A nanobody against elongation factor 1-beta, mutant by mutant

The target, elongation factor 1-beta from Thermoplasmata (possibly one domain of it): MNALNAGLWGRDKMGEVSMTIRIMPDDAGMDMEKLKESVVKVLPDYAKLVGTEEKPIAFGLKALLVKIIMPDQSPDELIDKISTVEHVENAEIQDLSLI

The starting nanobody: QWQLVESGGGLVQAGGSLRLSCTASGFEEVPDIMGWYRQTAGNEREWVAFIRSGGKTNYADSVKGRFTISRDNAKNTVYLQMNSLKPEDTAVYYCATGDDSPWGIILYWGQGTPVTVSS

Predicted complex (target, then binder):
């Protein structure tokens, strides 16, 4: 005797993560607004932009902080895309939280 | 333990030149960024120039065209050639190196070398 397959009707939604990506430019004189525009442009559709922030770091360098919400999946494709943007020296996840 | 040892500071007349050097020792791996800050009495340290291990250089606007930073990775040494010196370049010059972290850059400091440019 087979029970009805609950998976047919009730699939739970995937969890989401909130993450902050810290992006370092290659140049102290970088126009951070242009860097932000370039980074936002390469965000895949599954990564929803929450906001951005600039933070002075050292040697005249500023970090661009990008906060996003995305499905709970590997961030590797996202980080790879951001890392290919011109004038991005480094992109790393600073914070990550399940929602 | 790690050290940053500066040398080359001193007294020089306006229009003159000095060459600073800084050698890093005792680091397991010297951080990518090496460079210089300077400080006048009563003020915060201000960055002057930095160079990455790959050779990319950056300068504060106040020193562009007069100062040149270079690096010998085999000797873990950074140099600051200071030309066309002005009285406003008078400061204590600090070697600094930066270790990248998720919270920012952790800076390591030398003890400083004083530079006085007389008019």
């Amino acid at each position: 005797m087979n029970a009805l397959n609950a998976g047919l009707w009730g699939r739970d939604k995937m969890g989401e993560v909130s993450m902050t990506i810290r992006i370092m430019p290659d140049d102290a004189g970088m126009d951070m607004e242009k860097l932000k525009e370039s980074v936002v442009k390469v965000l895949p559709d599954y990564a929803k932009l929450v906001g951005t922030e600039e933070k002075p770091i050292a040697f005249g360098l500023k970090a661009l902080l990008v906060k996003i919400i995305m499905p709970d999946q590997s961030p590797d494709e996202l980080i790879d895309k951001i890392s290919t943007v011109e004038h991005v020296e480094n992109a790393e996840i600073q914070d990550l939280s399940l929602i | 333990q790690w050290q940053l040892v500066e040398s080359g500071g001193g007294l020089v007349q306006a229009g003159g030149s000095l060459r600073l050097s800084c050698t890093a020792s005792g680091f397991e791996e010297v951080p990518d960024i090496m460079g210089w800050y300077r400080q006048t009495a009563g003020n915060e340290r201000e960055w002057v120039a930095f160079i990455r291990s790959g050779g990319k250089t950056n300068y504060a606007d106040s020193v562009k065209g007069r100062f040149t930073i270079s690096r010998d990775n085999a000797k873990n040494t950074v140099y600051l050639q200071m030309n066309s010196l002005k009285p406003e370049d008078t400061a204590v010059y600090y070697c600094a190196t930066g270790d990248d972290s998720p919270w920012g850059i952790i800076l390591y400091w030398g003890q400083g070398t004083p530079v006085t440019v007389s008019s």

Numbering is sequential along each chain and follows no antibody scheme. Every structure, gain, loss and tie described here is a computational estimate, not a measurement.

The site spans target strands bearing Arg22, Met24, Ile57, Ala58, Leu61 and Glu89, and loops at Asp26 to Ala28 and Phe59 to Gly60. The starting binder surrounds target Phe59 with Ile33, Tyr37, Trp47, Phe50, Ala96 and Leu107. Its second binding loop, CDR2, lies beside target Pro25 to Ala28, while CDR3 reaches Arg22 and Ile57. Each mutant is made from the best design so far, the incumbent, and compared with it.

Mutant 1. The binder's replacements are Gly35 to Ala and Asp100 to Asn. Gly35, in CDR1, grazes target Phe59; Asp100, in CDR3, forms a salt bridge with target Arg22 near the like-charged Glu92. As modeled, the pair appears to impair binding and is dropped. Ala35 packs against Phe59 and Asn100 hydrogen-bonds to Arg22, but binder Lys56, Asn58 and Ala96 lose contacts. The added methyl may displace Phe59, though neither replacement is tested alone.

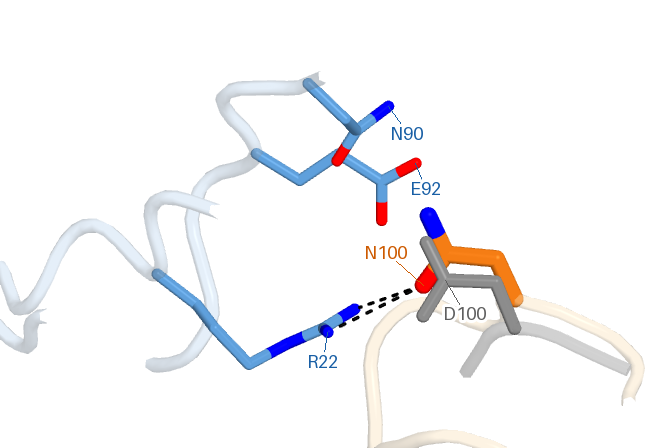
Asp100 to Asn near target Arg22, Asn90 and Glu92, with the old side chain gray, the new one orange and target residues blue. Only one of the repeated predictions is pictured each time, with dashes for its possible hydrogen bonds; the text follows the consensus of the predictions, so the two can differ.

Mutant 2. Binder Ile33 to Met accompanies Pro102 to Glu. The old residues rest against target Phe59 and Gln94, respectively. In silico, affinity is on par with the incumbent, which stays. Met33 also reaches target Leu61, and Glu102 makes a backbone hydrogen bond to target Glu92, with no evident net benefit.

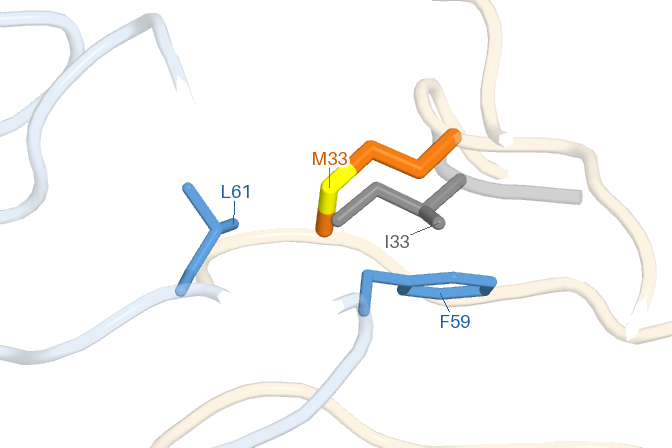
Ile33 to Met beside target Phe59 and Leu61.

Mutant 3. The binder takes Arg52 to Lys and Ser101 to His. Arg52 hydrogen-bonds to the backbone of target Pro25 and lies against Glu89; Ser101 has a backbone hydrogen bond to target Arg22. Compared with the incumbent, predicted affinity shows little change, so neither is kept. Lys52 forms a salt bridge with Glu89 and binder Lys56 bonds to the backbone of target Asp26, while His101 only brushes Arg22 and Glu92. Gains and losses may cancel.

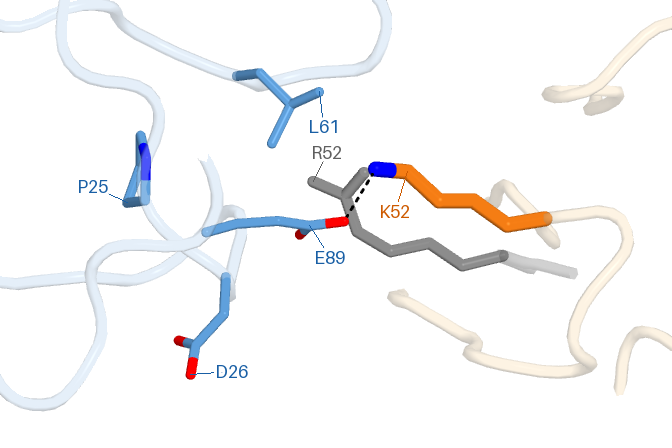
Arg52 to Lys among target Pro25, Asp26, Leu61 and Glu89.

Mutant 4. Lys56 to Tyr changes a CDR2 residue lying against target Asp26. The binder's predicted hold loosens, and lysine stays. The mutant cannot be placed reliably, so its contacts are unknown. Removing a positive charge beside the target's acidic Asp26 and Asp27 is a plausible cost.

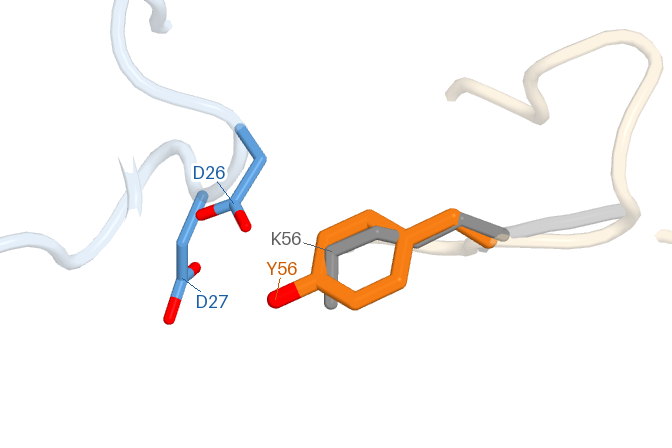
Lys56 to Tyr near target Asp26 and Asp27.

Mutant 5. Binder Gly35 to Ala is paired with Ile105 to Val. Gly35 skims target Phe59, and Ile105 covers target Ile57 and Ala58. The modeled combination appears to weaken binding, leaving the incumbent in place. Ala35 meets Phe59 and binder Ala96 again loses it; binder Lys56 trades packing with target Asp26 for a salt bridge to Asp27. Val105 has no lasting contact. Crowding at 35, shorter reach at 105, or both could be responsible.

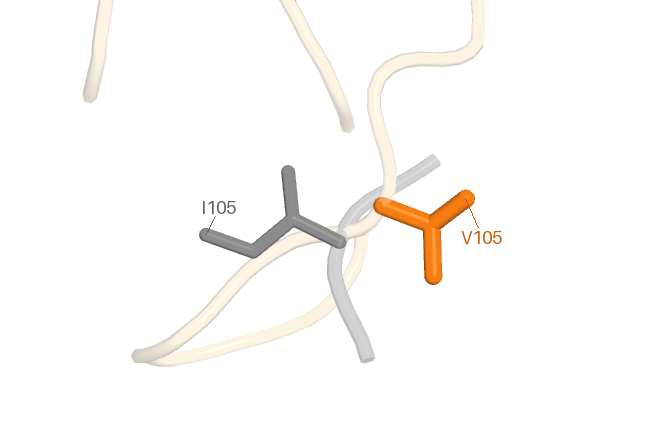
Ile105 to Val, with the old binder laid onto the new pose and no target residue close enough to draw.

Mutant 6. Binder Ser101 to Thr alters a residue with a backbone hydrogen bond to target Arg22. Computed affinity is level with the incumbent, so serine remains. Thr101 keeps the bond, as one might expect of an interaction that uses the main chain.

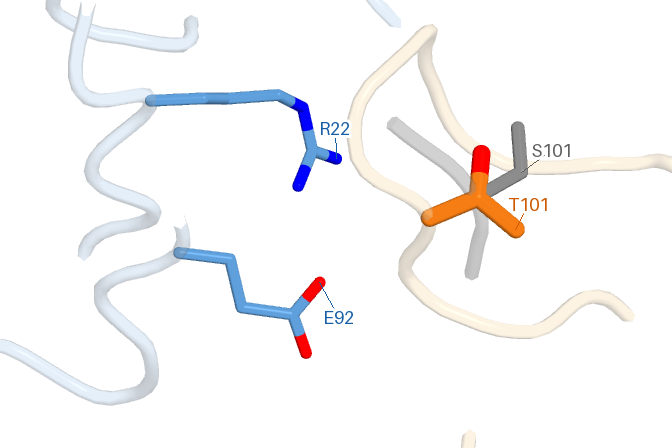
Ser101 to Thr beside target Arg22 and Glu92.

Mutant 7. CDR3 receives Trp103 to Asn and Ile105 to Tyr. Trp103 has no stable target contact, while Ile105 sits on target Ile57 and Ala58. The mutant shows a predicted gain in affinity and becomes the incumbent. Tyr105 covers the same residues, Asn103 remains unengaged, and binder Ser101 loses its bond to target Arg22. The ring may fill this hydrophobic patch better, but the contacts do not settle which replacement helps.

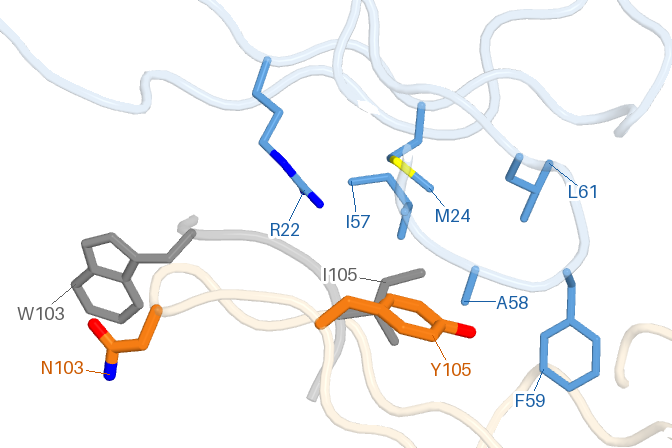
Ile105 to Tyr and Trp103 to Asn, with target residues including Arg22, Met24, Ile57 and Ala58.

Mutant 8. Arg52 to Ser shortens the binder residue touching target Pro25 and Glu89. The computed hold on the target loosens, and arginine is retained. Ser52 scarcely reaches Glu89, and binder Leu107 leaves target Phe59. Although binder Asp32 no longer sits near the like-charged Glu89, serine seems too small to occupy this site.

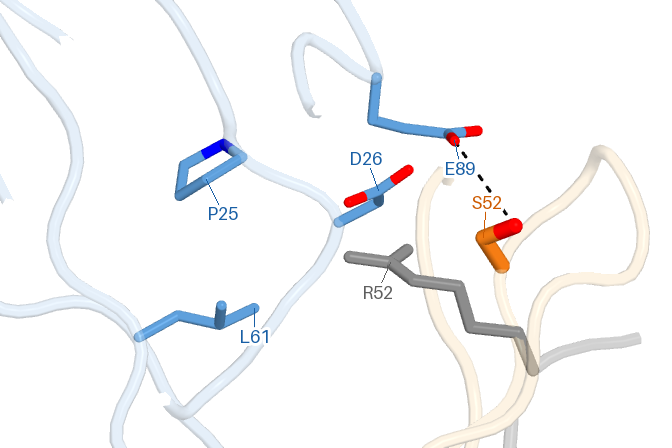
Arg52 to Ser among target Pro25, Asp26, Leu61 and Glu89.

Mutant 9. Binder Gly35 to Trp comes with Pro102 to Ile. Gly35 lightly touches target Phe59, and Pro102 now has no consistent partner. In the model, the pair appears to impair binding severely and is discarded. No dependable pose emerges. Tryptophan probably takes space that Phe59 needs, though Ile102 may contribute.

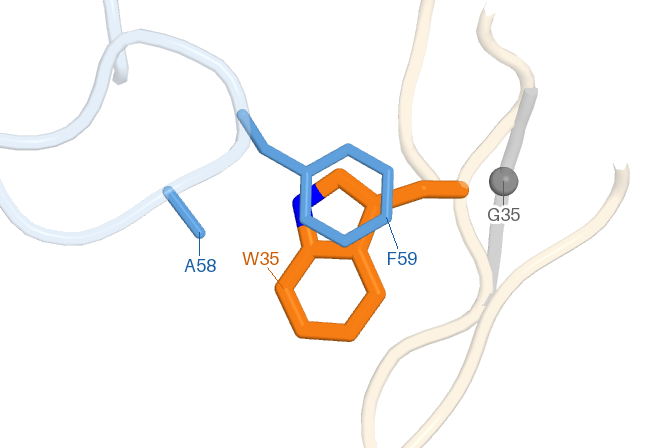
Gly35 to Trp, laid onto the earlier design's pose, beside target Ala58 and Phe59.

Mutant 10. Gly98 to Leu adds a side chain at a CDR3 position with no regular target contact. In silico, affinity improves over the incumbent, and Leu98 is carried forward. It packs against target Ile57 and Ala58, while binder Tyr105 gives up Ala58 for target Arg22 and Met24. Leucine likely fills a gap and shields more nonpolar surface from water.

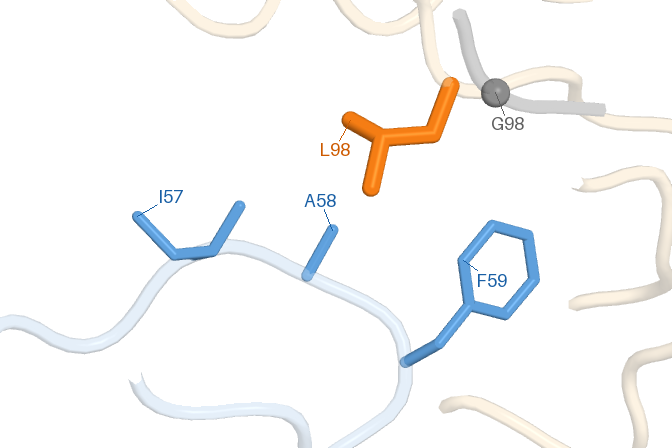
Gly98 to Leu beside target Ile57, Ala58 and Phe59.

Mutant 11. The replacement is binder Asp100 to Leu. In this incumbent, the aspartate merely grazes target Asn90. The mutant shows a gain in predicted affinity and takes over. Leu100 lies against target Arg22 and Met24 in place of binder Tyr105, which now hydrogen-bonds to the backbone of target Ile57. Binder Gly104 gains a backbone bond to Arg22, and binder Arg52 a salt bridge to target Glu89. Leucine probably suits methionine and arginine's hydrocarbon stem better than an unpaired carboxylate does.

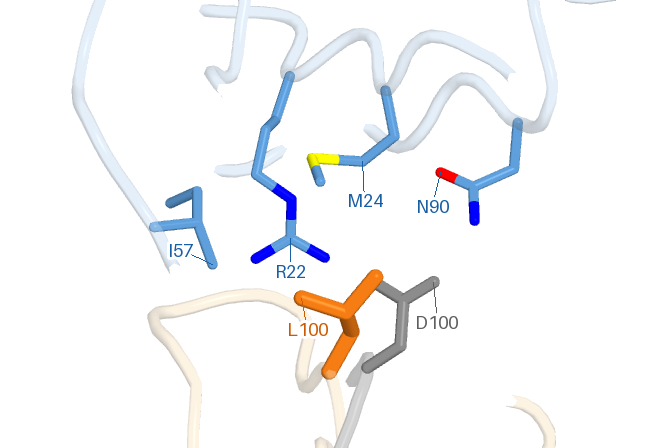
Asp100 to Leu among target Arg22, Met24, Ile57 and Asn90.

Mutant 12. Phe50 to Val replaces a CDR2 ring resting on target Phe59 and Leu61. The predicted hold loosens sharply, so phenylalanine stays. Val50 reaches only Phe59. Binder Trp47 and Asn58 lose interactions with target Ala28, and binder Arg52 its salt bridge, suggesting that the ring also supports its neighbors' fit.

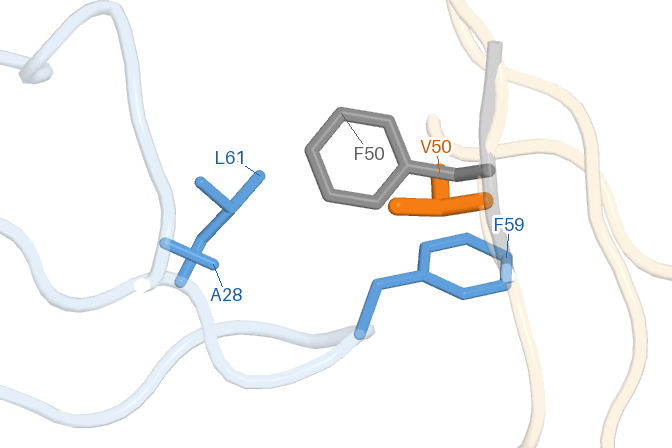
Phe50 to Val near target Ala28, Phe59 and Leu61.

Mutant 13. Binder Gly35 to Tyr stands alone, at the position just touching target Phe59. As modeled, it appears to impair binding greatly and is not kept. There is no trustworthy pose, but a single replacement pins the loss on this position. Glycine's lack of a side chain probably leaves room for the target's ring.

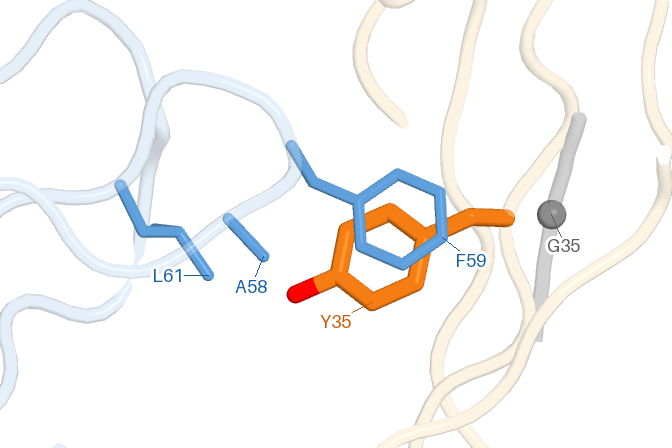
Gly35 to Tyr, laid onto the earlier design's pose, near target Ala58, Phe59 and Leu61.

Mutant 14. Binder Ser101 to Val joins Pro102 to Gly. Ser101 again has its backbone bond to target Arg22, and Pro102 skims Arg22 and Glu92 to Gln94. Computed affinity roughly matches the incumbent, which stands. Gly102 takes over the bond, Val101 only brushes Arg22, and binder Asn103 meets target Gln94. This stretch seems able to rearrange at little cost.

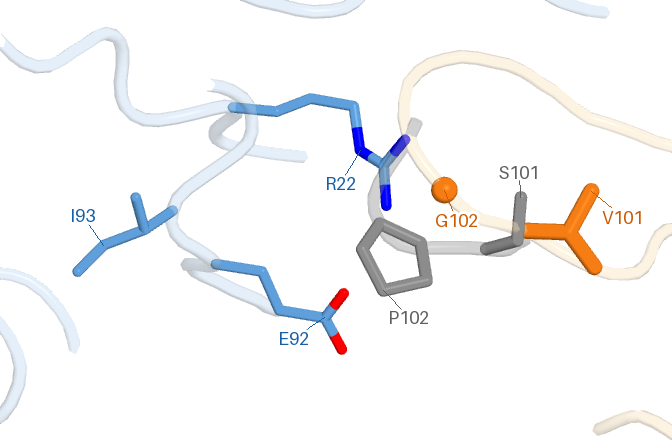
Pro102 to Gly and Ser101 to Val beside target Arg22, Glu92 and Ile93.

Mutant 15. The binder takes Asp32 to Gly and Asn58 to Glu. Asp32 lies near the like-charged target Glu89; Asn58 touches target Ala28 and hydrogen-bonds to its backbone. Against the incumbent, the mutant shows a predicted loss of affinity and is dropped. Gly32 has no firm contact, and Glu58 presses against target Asp27. Binder Arg52 loses its salt bridge, though Lys56 gains a bond to the backbone of target Asp26. Repulsion from Asp27 is plausible, but Gly32 may share responsibility.

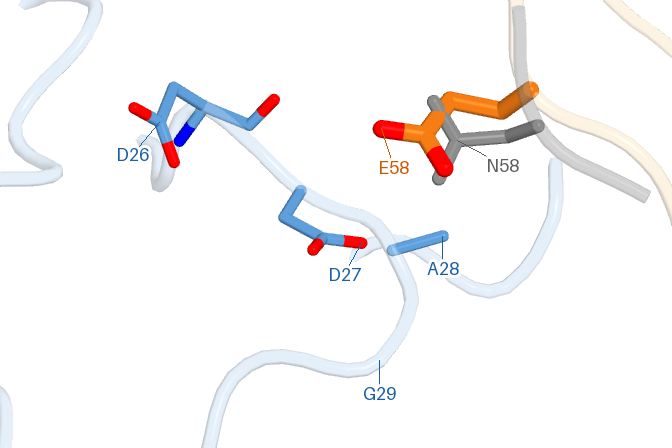
Asn58 to Glu beside target Asp26, Asp27, Ala28 and Gly29.

Mutant 16. Binder Asn58 to Arg comes with Pro102 to Asn. Asn58 engages target Ala28, while Pro102 lightly touches target Arg22 and Glu92 to Gln94. The modeled hold loosens, and the incumbent remains. Arg58 keeps the Ala28 bond and adds a salt bridge to target Asp27; Asn102 finds no partner. The backbone bond to Arg22 passes from binder Ser101 to Leu100, and binder Arg52 loses its salt bridge. A new charge pair may not repay disturbances elsewhere.

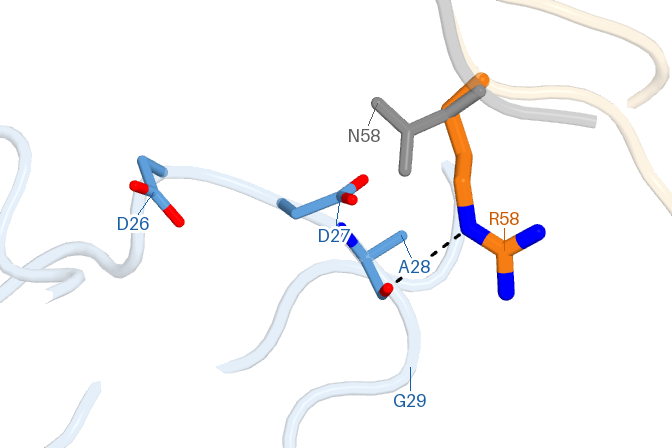
Asn58 to Arg beside target Asp26, Asp27, Ala28 and Gly29.

Mutant 17. CDR2 receives Arg52 to Phe and Thr57 to Ile. Arg52 bonds to the backbone of target Pro25 and Asp26 and pairs with Glu89; Thr57 has no persistent contact. In silico, affinity improves, making this the incumbent. Phe52 packs against target Asp26, Leu61 and Glu89, while the binder's Ile57 stays unengaged. Binder Asn58 gains a bond to the Asp26 backbone and binder Asp32 is no longer near Glu89, though Trp47 and Asn58 shed some packing. Aromatic packing may outweigh the lost polar bonds, but the replacements' effects cannot be separated.

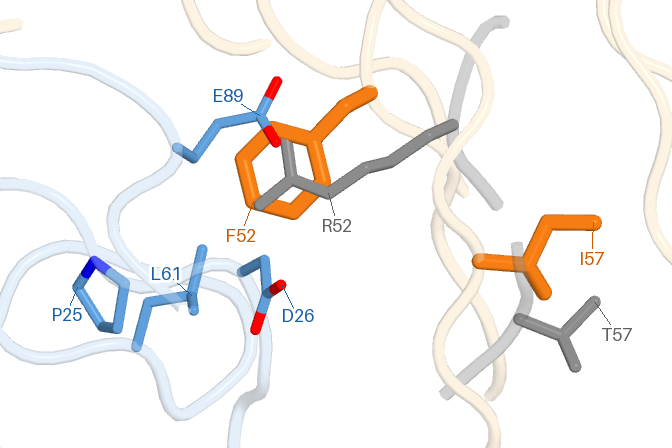
Arg52 to Phe and Thr57 to Ile, with target Pro25, Asp26, Leu61 and Glu89.

Mutant 18. Binder Ser101 to Val is now tested alone, at the backbone bond to target Arg22. Predicted affinity shows essentially no change, and the incumbent stays. Val101 preserves the bond, while binder Leu98 shifts from target Ile57 to Phe59. The serine hydroxyl appears dispensable.

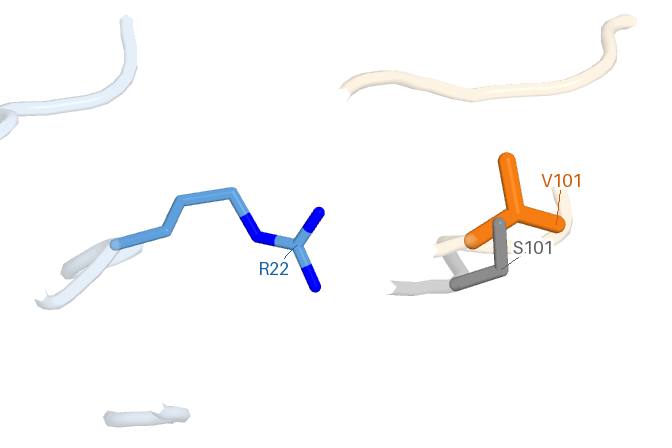
Ser101 to Val beside target Arg22.

Mutant 19. Binder Phe50 to Trp accompanies Ala96 to Phe. Both old residues touch target Phe59, and Phe50 also meets Ala28 and Leu61. The predicted hold loosens drastically, and neither is kept. The pose is too uncertain to assign contacts, but either larger side chain could overfill the pocket around Phe59.

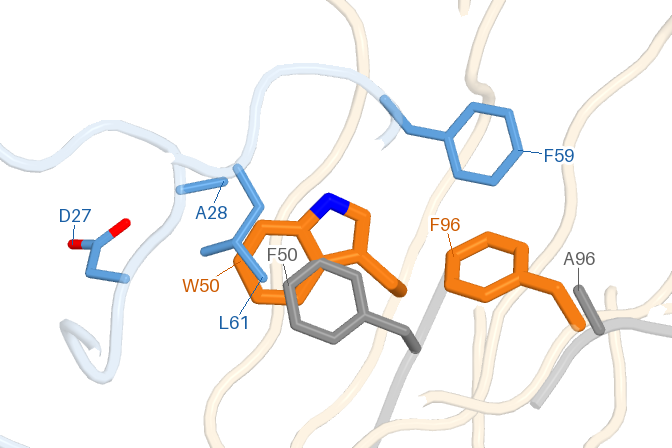
Phe50 to Trp and Ala96 to Phe, with target Asp27, Ala28, Phe59 and Leu61.

The best design overall is mutant 17: QWQLVESGGGLVQAGGSLRLSCTASGFEEVPDIMGWYRQTAGNEREWVAFIFSGGKINYADSVKGRFTISRDNAKNTVYLQMNSLKPEDTAVYYCATLDLSPNGYILYWGQGTPVTVSS

It carries Arg52 to Phe, Thr57 to Ile, Gly98 to Leu, Asp100 to Leu, Trp103 to Asn and Ile105 to Tyr. Its predicted binding is far better than the starting design's, and its interface is modeled with confidence.

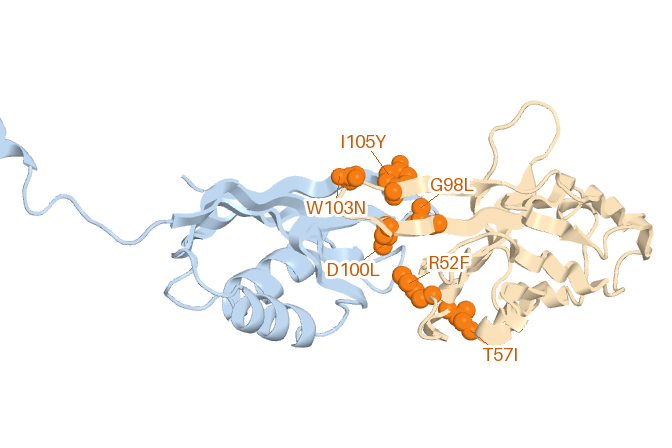
The final complex, with the target pale blue, the binder pale orange and side chains that differ from the start as orange spheres.

The predictions favor, above all, a well-fitted hydrophobic pocket for target Phe59. Binder Ile33, Tyr37, Trp47, Phe50, Ala96 and Leu107 line it, and Tyr37 adds a hydrogen bond to the target backbone. Position 35 is best left as glycine and position 50 as phenylalanine, since every mutant altering either fares worse.

Over target Arg22, Met24, Ile57 and Ala58, the predictions favor nonpolar bulk from CDR3. Leucines at binder positions 98 and 100 each help as single replacements, while Tyr105 is supported only together with Asn103. Position 101 tolerates several side chains, probably because it works through its backbone.

In CDR2, they favor a large residue at 52, with phenylalanine doing best in the company of binder Ile57, along with Lys56 and Asn58 facing the target's acidic loop. They argue against a small residue at 52, against trading Lys56 for tyrosine and, less certainly, against either charge at 58. The largest predicted losses come with adding bulk to the Phe59 pocket or hollowing out its wall.